# Designing a minibinder against an Acetobacteraceae DUF2188 protein

The target was a DUF2188 domain-containing protein from an Acetobacteraceae bacterium.

Target sequence: MSKSVFIVPHPAHSTGKPVEHHEVKKAGGEVLHKTKTQKEAIDWAKEKGHVPHVAREKETKPDPNNPEHWRKV

Starting binder: QLSYREGLELIKKDAKIAIKLLNQGKLKATSPYIEAIIEIIDLVKKLHPDVDDDRLYRIDNLAYDAIDDVTKGKLGEVKKFFDTAYDLISSILS

In silico complex, binder last:
């Protein structure tokens, strides 16, 4: 049971568009939660006992299997 | 006690100093300013936990990329970080 979750902005920062929401996802792609802000996503994940990772901004399609695409928060 | 506004102003000040260093080609001299910005953001988050602004969190995320960019000699990318940090803080304060 992996505790890691992956927080991504939508749309991605690399698009240059304003972020509308953040998704908290499992490595397999299941979306567990959506929030307006990154802080809310991080707080929700920690409150649920998960280990949150945020996507590096340069990555358009960050891969949960590539740790270089993420920063643990 | 550091207020929210005072913390943001310190970030702007550090970014402006770092930009001047970069204009002089002094890339490695900017590392302490990246680290200072990270530390100020951490302090602001602890002292003002009910403040929730994606622009502040974005500066934090970008700062960690900028640390790598300094070690890789990417002066243009580091300057973009400080310009972006300054602009995002200015937007918050406006």
């Amino acid at each position: 049971m992996s505790k890691s979750v992956f927080i991504v902005p939508h749309p991605a920062h690399s698009t240059g568009k304003p972020v509308e929401h953040h998704e908290v996802k499992k490595a397999g792609g299941e979306v567990l939660h959506k929030t307006k802000t990154q802080k809310e996503a991080i707080d929700w994940a920690k409150e649920k006992g998960h280990v949150p990772h945020v996507a590096r901004e340069k990555e358009t399609k960050p891969d949960p299997n590539n740790p270089e695409h993420w920063r643990k928060v | 006690q550091l207020s929210y506004r005072e913390g943001l102003e310190l970030i702007k000040k550090d970014a402006k100093i770092a930009i001047k260093l970069l204009n002089q080609g002094k890339l490695k001299a900017t590392s302490p300013y990246i680290e200072a910005i990270i530390e100020i953001i951490d302090l602001v988050k602890k002292l003002h936990p009910d403040v929730d602004d994606d622009r502040l969190y974005r500066i934090d995320n970008l700062a960690y990329d900028a640390i790598d960019d300094v070690t890789k000699g990417k002066l243009g990318e580091v300057k973009k970080f400080f310009d972006t940090a300054y602009d995002l803080i200015s937007s918050i304060l406006s």

All structures and outcomes described here were computed by a predictive model, and none was measured in the laboratory.

## Helix 3 and the loop before it

The first trial, Y64→A + D65→F in helix 3 of the binder, was predicted to bind far worse than the starting design. Y64 had rested against the target's R71, and D65 had formed a salt bridge with its R56. The variant could not be placed reliably on the target. Losing both a ring and a charge suited to arginine may explain this, although their effects could not be separated.

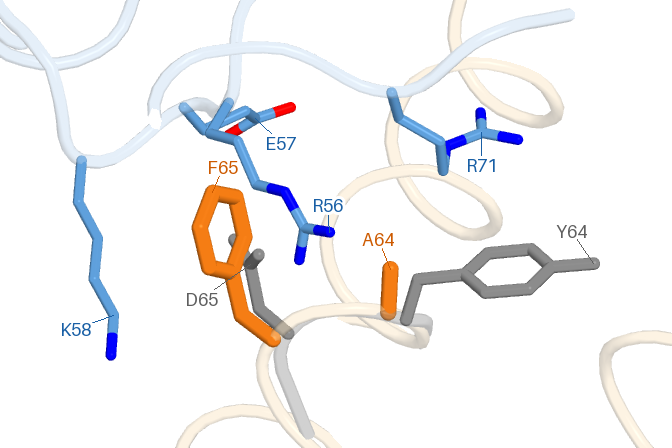
Y64→A + D65→F overlaid on the earlier pose near target R56, E57, K58 and R71, with old side chains gray, new ones orange and target residues blue. These views use one predicted model apiece and draw its polar contacts as dashes; the description keeps to bonds found in a majority of the models.

Y57→W, in the same helix, also gave a design predicted to bind much worse. The tyrosine had lain against the target's K39 and I42, whereas tryptophan left the binding arrangement uncertain. The larger ring may have been hard to accommodate in this particular sequence.

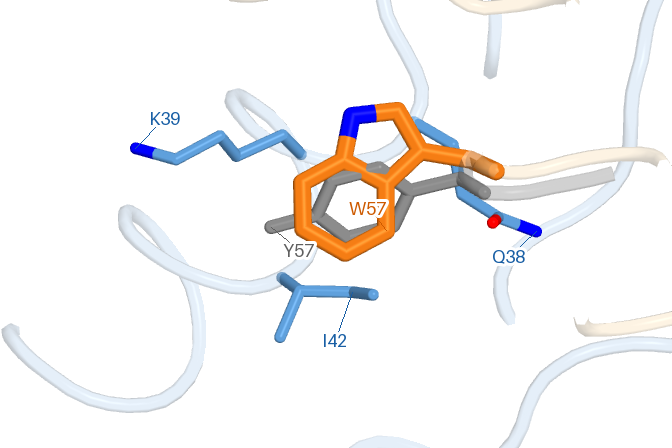
Y57→W beside target Q38, K39 and I42.

With D52→N + E77→D, the binder was predicted to bind better, and this became the parent sequence, the best so far and the basis for further changes. D52, in the loop before helix 3, had sat near the like charge of the target's E40. Asparagine kept the hydrogen bond to target T37 and the packing against T37 and K39, and added a hydrogen bond to E40. Replacing repulsion with a bond is a plausible explanation, but the accompanying change in helix 4 may have contributed, though position 77 had no persistent target contact before or after.

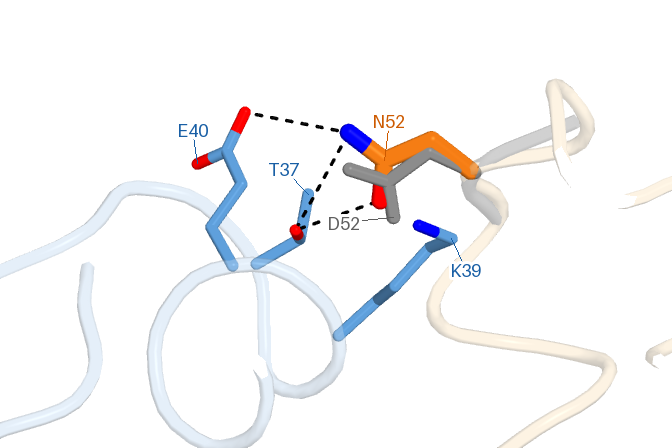
D52→N among target T37, K39 and E40.

The next trial, Y64→H, was predicted to bind far better and was carried forward. Histidine lay against the target's R71 as tyrosine had, but a backbone hydrogen bond to target R56 disappeared, as did the salt bridge from binder D68 to R56. Near the target's K58, binder K74 replaced K72 as the neighbouring positive charge. The smaller ring may have fitted better, but the contacts did not account for so large a gain.

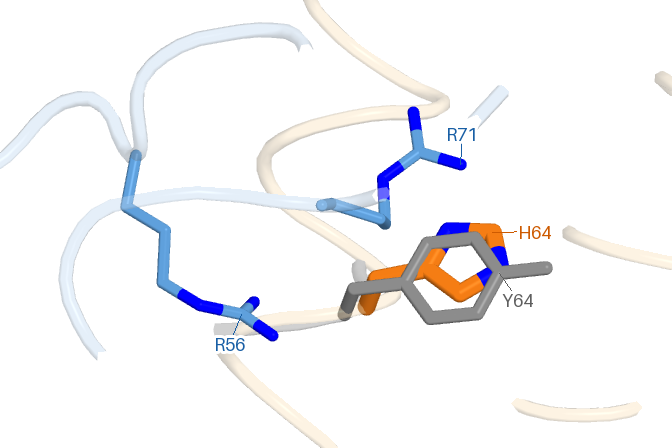
Y64→H with target R56 and R71.

## The polar contacts around target Q38

D54→S, early in helix 3, was predicted to bind much worse than the parent sequence. The aspartate had hydrogen-bonded to the target's H22 and the backbone of its Q38 while resting on T37. Serine yielded no dependable complex, perhaps because a short, neutral side chain could not hold both partners.

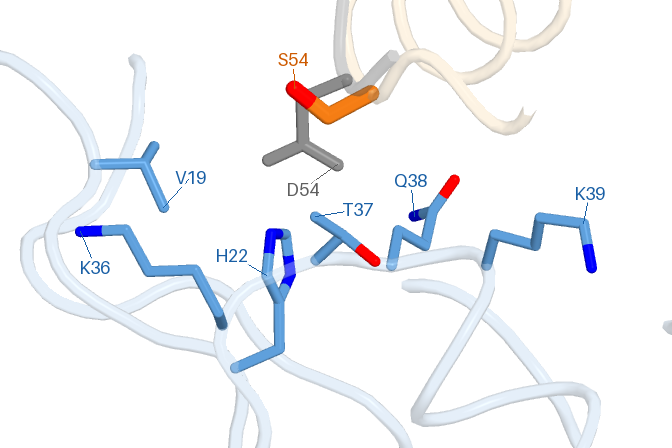
D54→S overlaid on the earlier pose, near target H22, T37 and Q38.

The pair N52→F + N61→D was likewise predicted to bind far worse, and its position on the target was unresolved. Phenylalanine could not reproduce the side-chain hydrogen bonds of N52 to target T37 and E40. N61, in helix 3, had bonded to target Q38 and R71, and aspartate replaced its neutral amide with a charge. Either change could have been responsible.

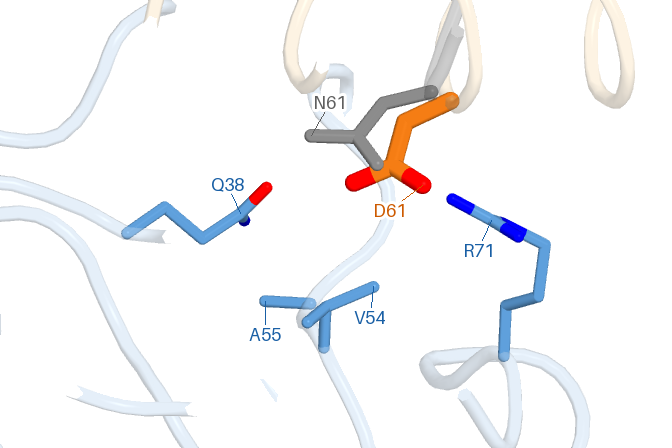
N61→D overlaid on the earlier pose, near target Q38, V54 and R71.

For V51→K + N61→S, the model again predicted much worse binding and found no convincing arrangement. The binder's loop residue V51 had only grazed the target's K39, so lysine there may have brought like charges together. Serine at 61 may also have been too short to span target Q38 and R71.

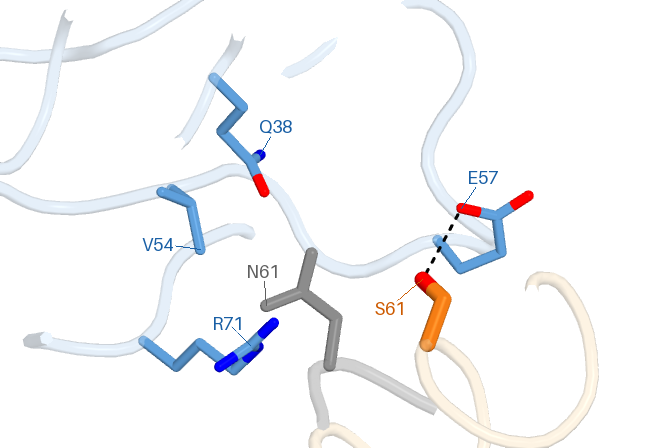
N61→S near target Q38, V54, E57 and R71.

On its own, N61→D was predicted to bind far worse. Yet the aspartate kept a hydrogen bond to the target's Q38 and formed a salt bridge with its R71, so the contacts offered no clear reason. The site may prefer an amide, which both donates and accepts hydrogen bonds, especially as binder D60 already supplied a negative charge to R71.

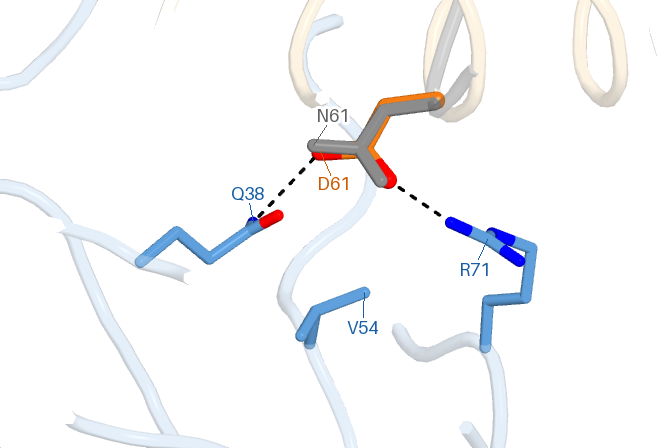
N61→D with target Q38, V54 and R71.

## The aromatic positions and the supporting helices

The trial of Y57→R + H64→F produced a binder predicted to bind much worse, with no trustworthy placement. Y57 had packed against target Q38, K39 and I42, and H64 against target R71. Arginine may have been repelled by K39, while phenylalanine lacked the polar ring atoms of histidine. Neither effect was isolated.

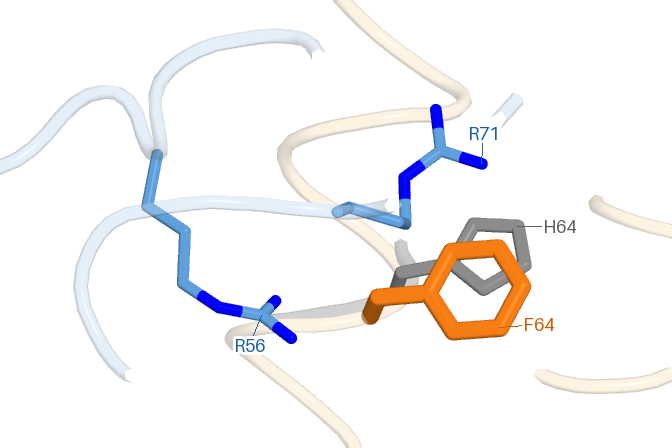
H64→F overlaid on the earlier pose, beside target R56 and R71.

Y57→W + K74→D was predicted to bind better and became the parent sequence. Tryptophan kept the packing against target Q38 and K39 but lost I42. The backbone hydrogen bond from binder P49 to K39 and the salt bridge from D60 to target R71 also went. In the loop after helix 3, D74 made no lasting contact, but it removed a positive charge near the target's K58, which may have helped. Since Y57→W alone had fared badly in the starting design, its effect seemed to depend on K74→D or on the changes adopted in between.

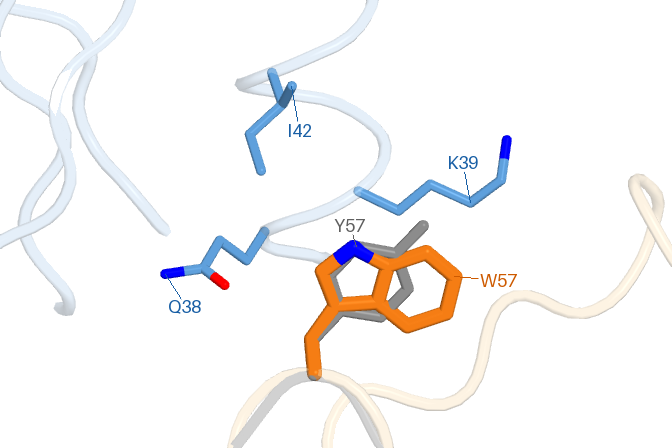
Y57→W near target Q38, K39 and I42.

With E6→A + I38→V + S94→Q, predicted binding was about the same, and the parent sequence was retained. These binder positions, in helix 1, helix 2 and the C-terminus, had no sustained contact with the target in either form.

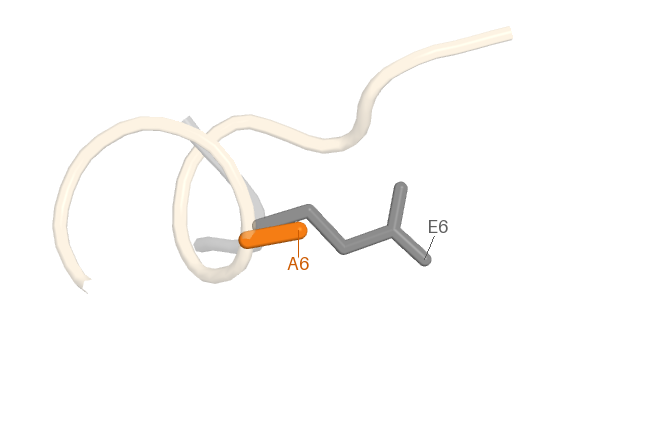
E6→A, with no target residue close enough to be drawn.

N52→S + D54→N was predicted to bind far worse, and the complex became uncertain. Serine shortened the side chain that had linked target T37 and E40, while asparagine removed the charge facing target H22 and the Q38 backbone. Both were conservative changes, which suggested that at least one site was exacting.

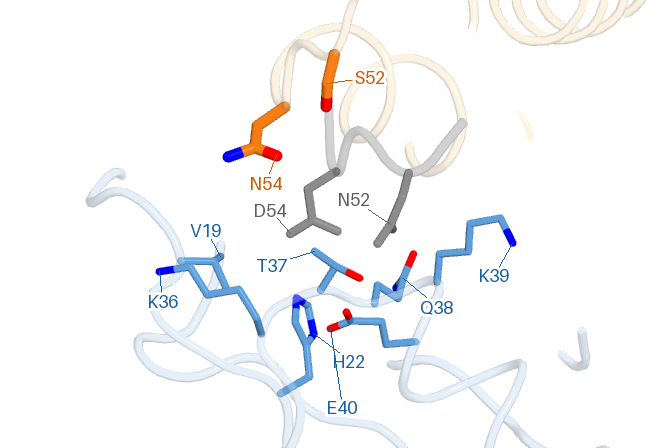
N52→S + D54→N near target H22, T37, Q38, K39 and E40.

Combining D14→N + F82→M + S90→N gave a design predicted to bind better, and all three were kept. Neither position 14 in helix 1 nor positions 82 and 90 in helix 4 touched the target consistently. However, binder D65 gained packing against target E57, and F81 against E57 and K58, while binder R58 lost a hydrogen bond to target H13. A shift in how the helices sat together may have been responsible, but no single change could be credited.

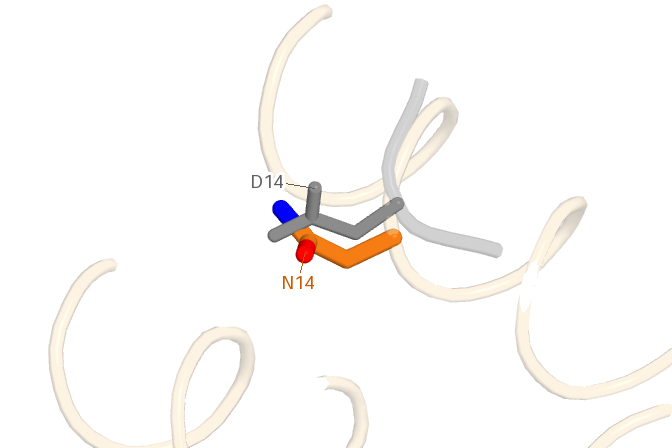
D14→N, with no target residue near enough to appear.

## The surfaces facing target T37 and E57

D54→E + L62→Y was predicted to bind much worse. Glutamate preserved the hydrogen bonds to target H22 and the Q38 backbone but no longer packed against H22. Tyrosine, in helix 3, lay against the target's E57 as leucine had and added a hydrogen bond to it, as did binder N61. Meanwhile, binder D65 and F81 lost their packing on E57. The larger side chains may have disturbed the fit more than the new bonds could repay.

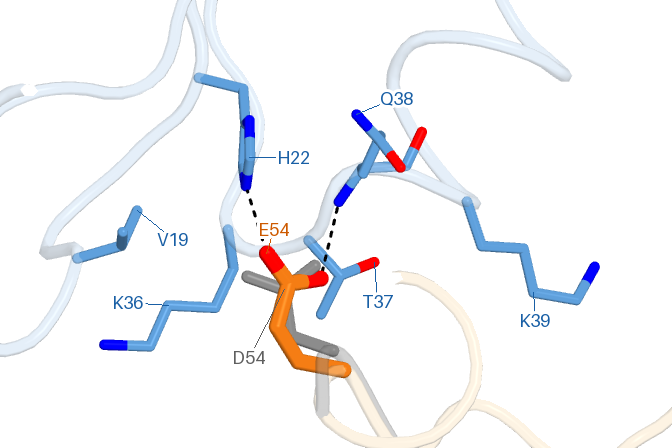
D54→E near target H22, T37 and Q38.

In the trial of N52→Q + L62→Y, predicted binding was again far worse, this time without a reliable arrangement. Glutamine lengthened the amide that had bonded to target T37 and E40, and tyrosine enlarged the residue against target E57. L62→Y was suspect for appearing in both of these trials, but it was never tested alone.

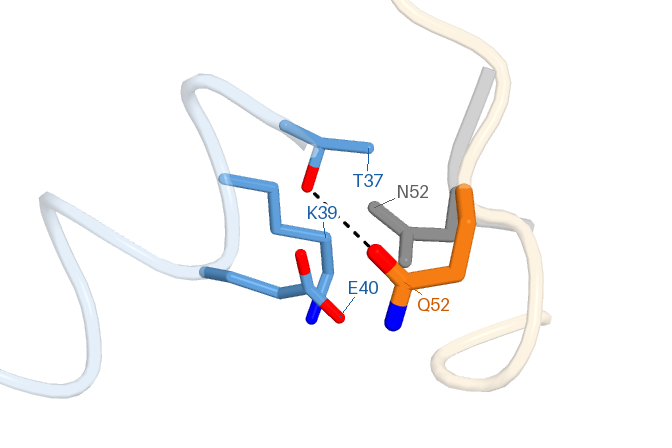
N52→Q beside target T37, K39 and E40.

R58→N + D65→W + F81→Y was predicted to bind far worse and could not be positioned with confidence. Binder R58 had packed on target H13 and paired with E57, while D65 had paired with target R56 and bonded to the E57 backbone. F81 had rested on target E57 and K58. Removing the complementary charges was a likely cause, although added bulk may also have mattered.

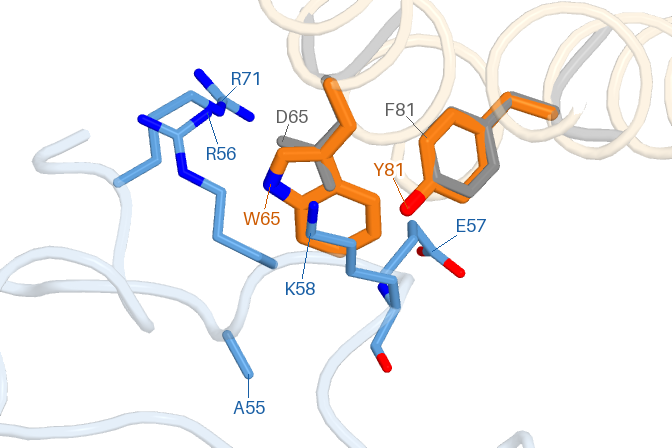
D65→W + F81→Y overlaid on the earlier pose, near target R56, E57 and K58.

## The resulting interface

The best design carried D14→N, D52→N, Y57→W, Y64→H, K74→D, E77→D, F82→M and S90→N. It was predicted to bind far better than the starting design, and its interface was modelled with confidence.

Final binder: QLSYREGLELIKKNAKIAIKLLNQGKLKATSPYIEAIIEIIDLVKKLHPDVNDDRLWRIDNLAHDAIDDVTKGDLGDVKKFMDTAYDLINSILS

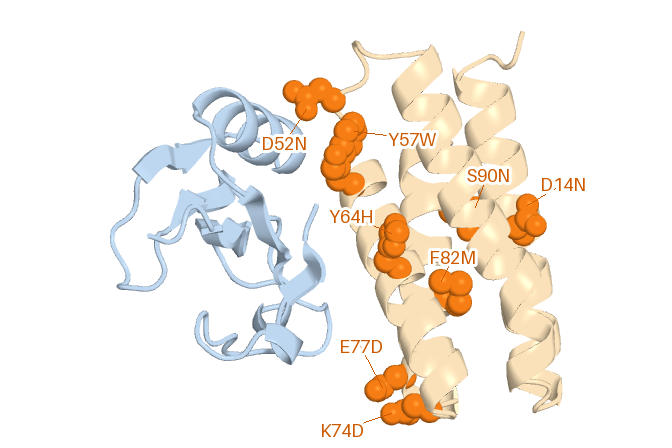
The final complex, with the target pale blue, the binder pale orange and side chains differing from the start as orange spheres.

The predictions favored short polar side chains of specific chemistry: asparagine at binder position 52 for target T37 and E40, aspartate at 54 for H22 and the Q38 backbone, and asparagine at 61 for Q38 and R71. Histidine at 64 suited target R71. Position 57 supplied an aromatic ring against target K39, with tryptophan acceptable only in some backgrounds.

Around target R56, E57 and K58, the favored design offered opposite charges from D65, R58 and D77, respectively, with packing from L62 and F81. The predictions argued against serine at 54 and aspartate at 61 and, less certainly because other changes accompanied them, against bulky rings at 52, 62 and 65. They also suggested limiting like charges near target E40 and K58, although binder K72 remained close to the latter.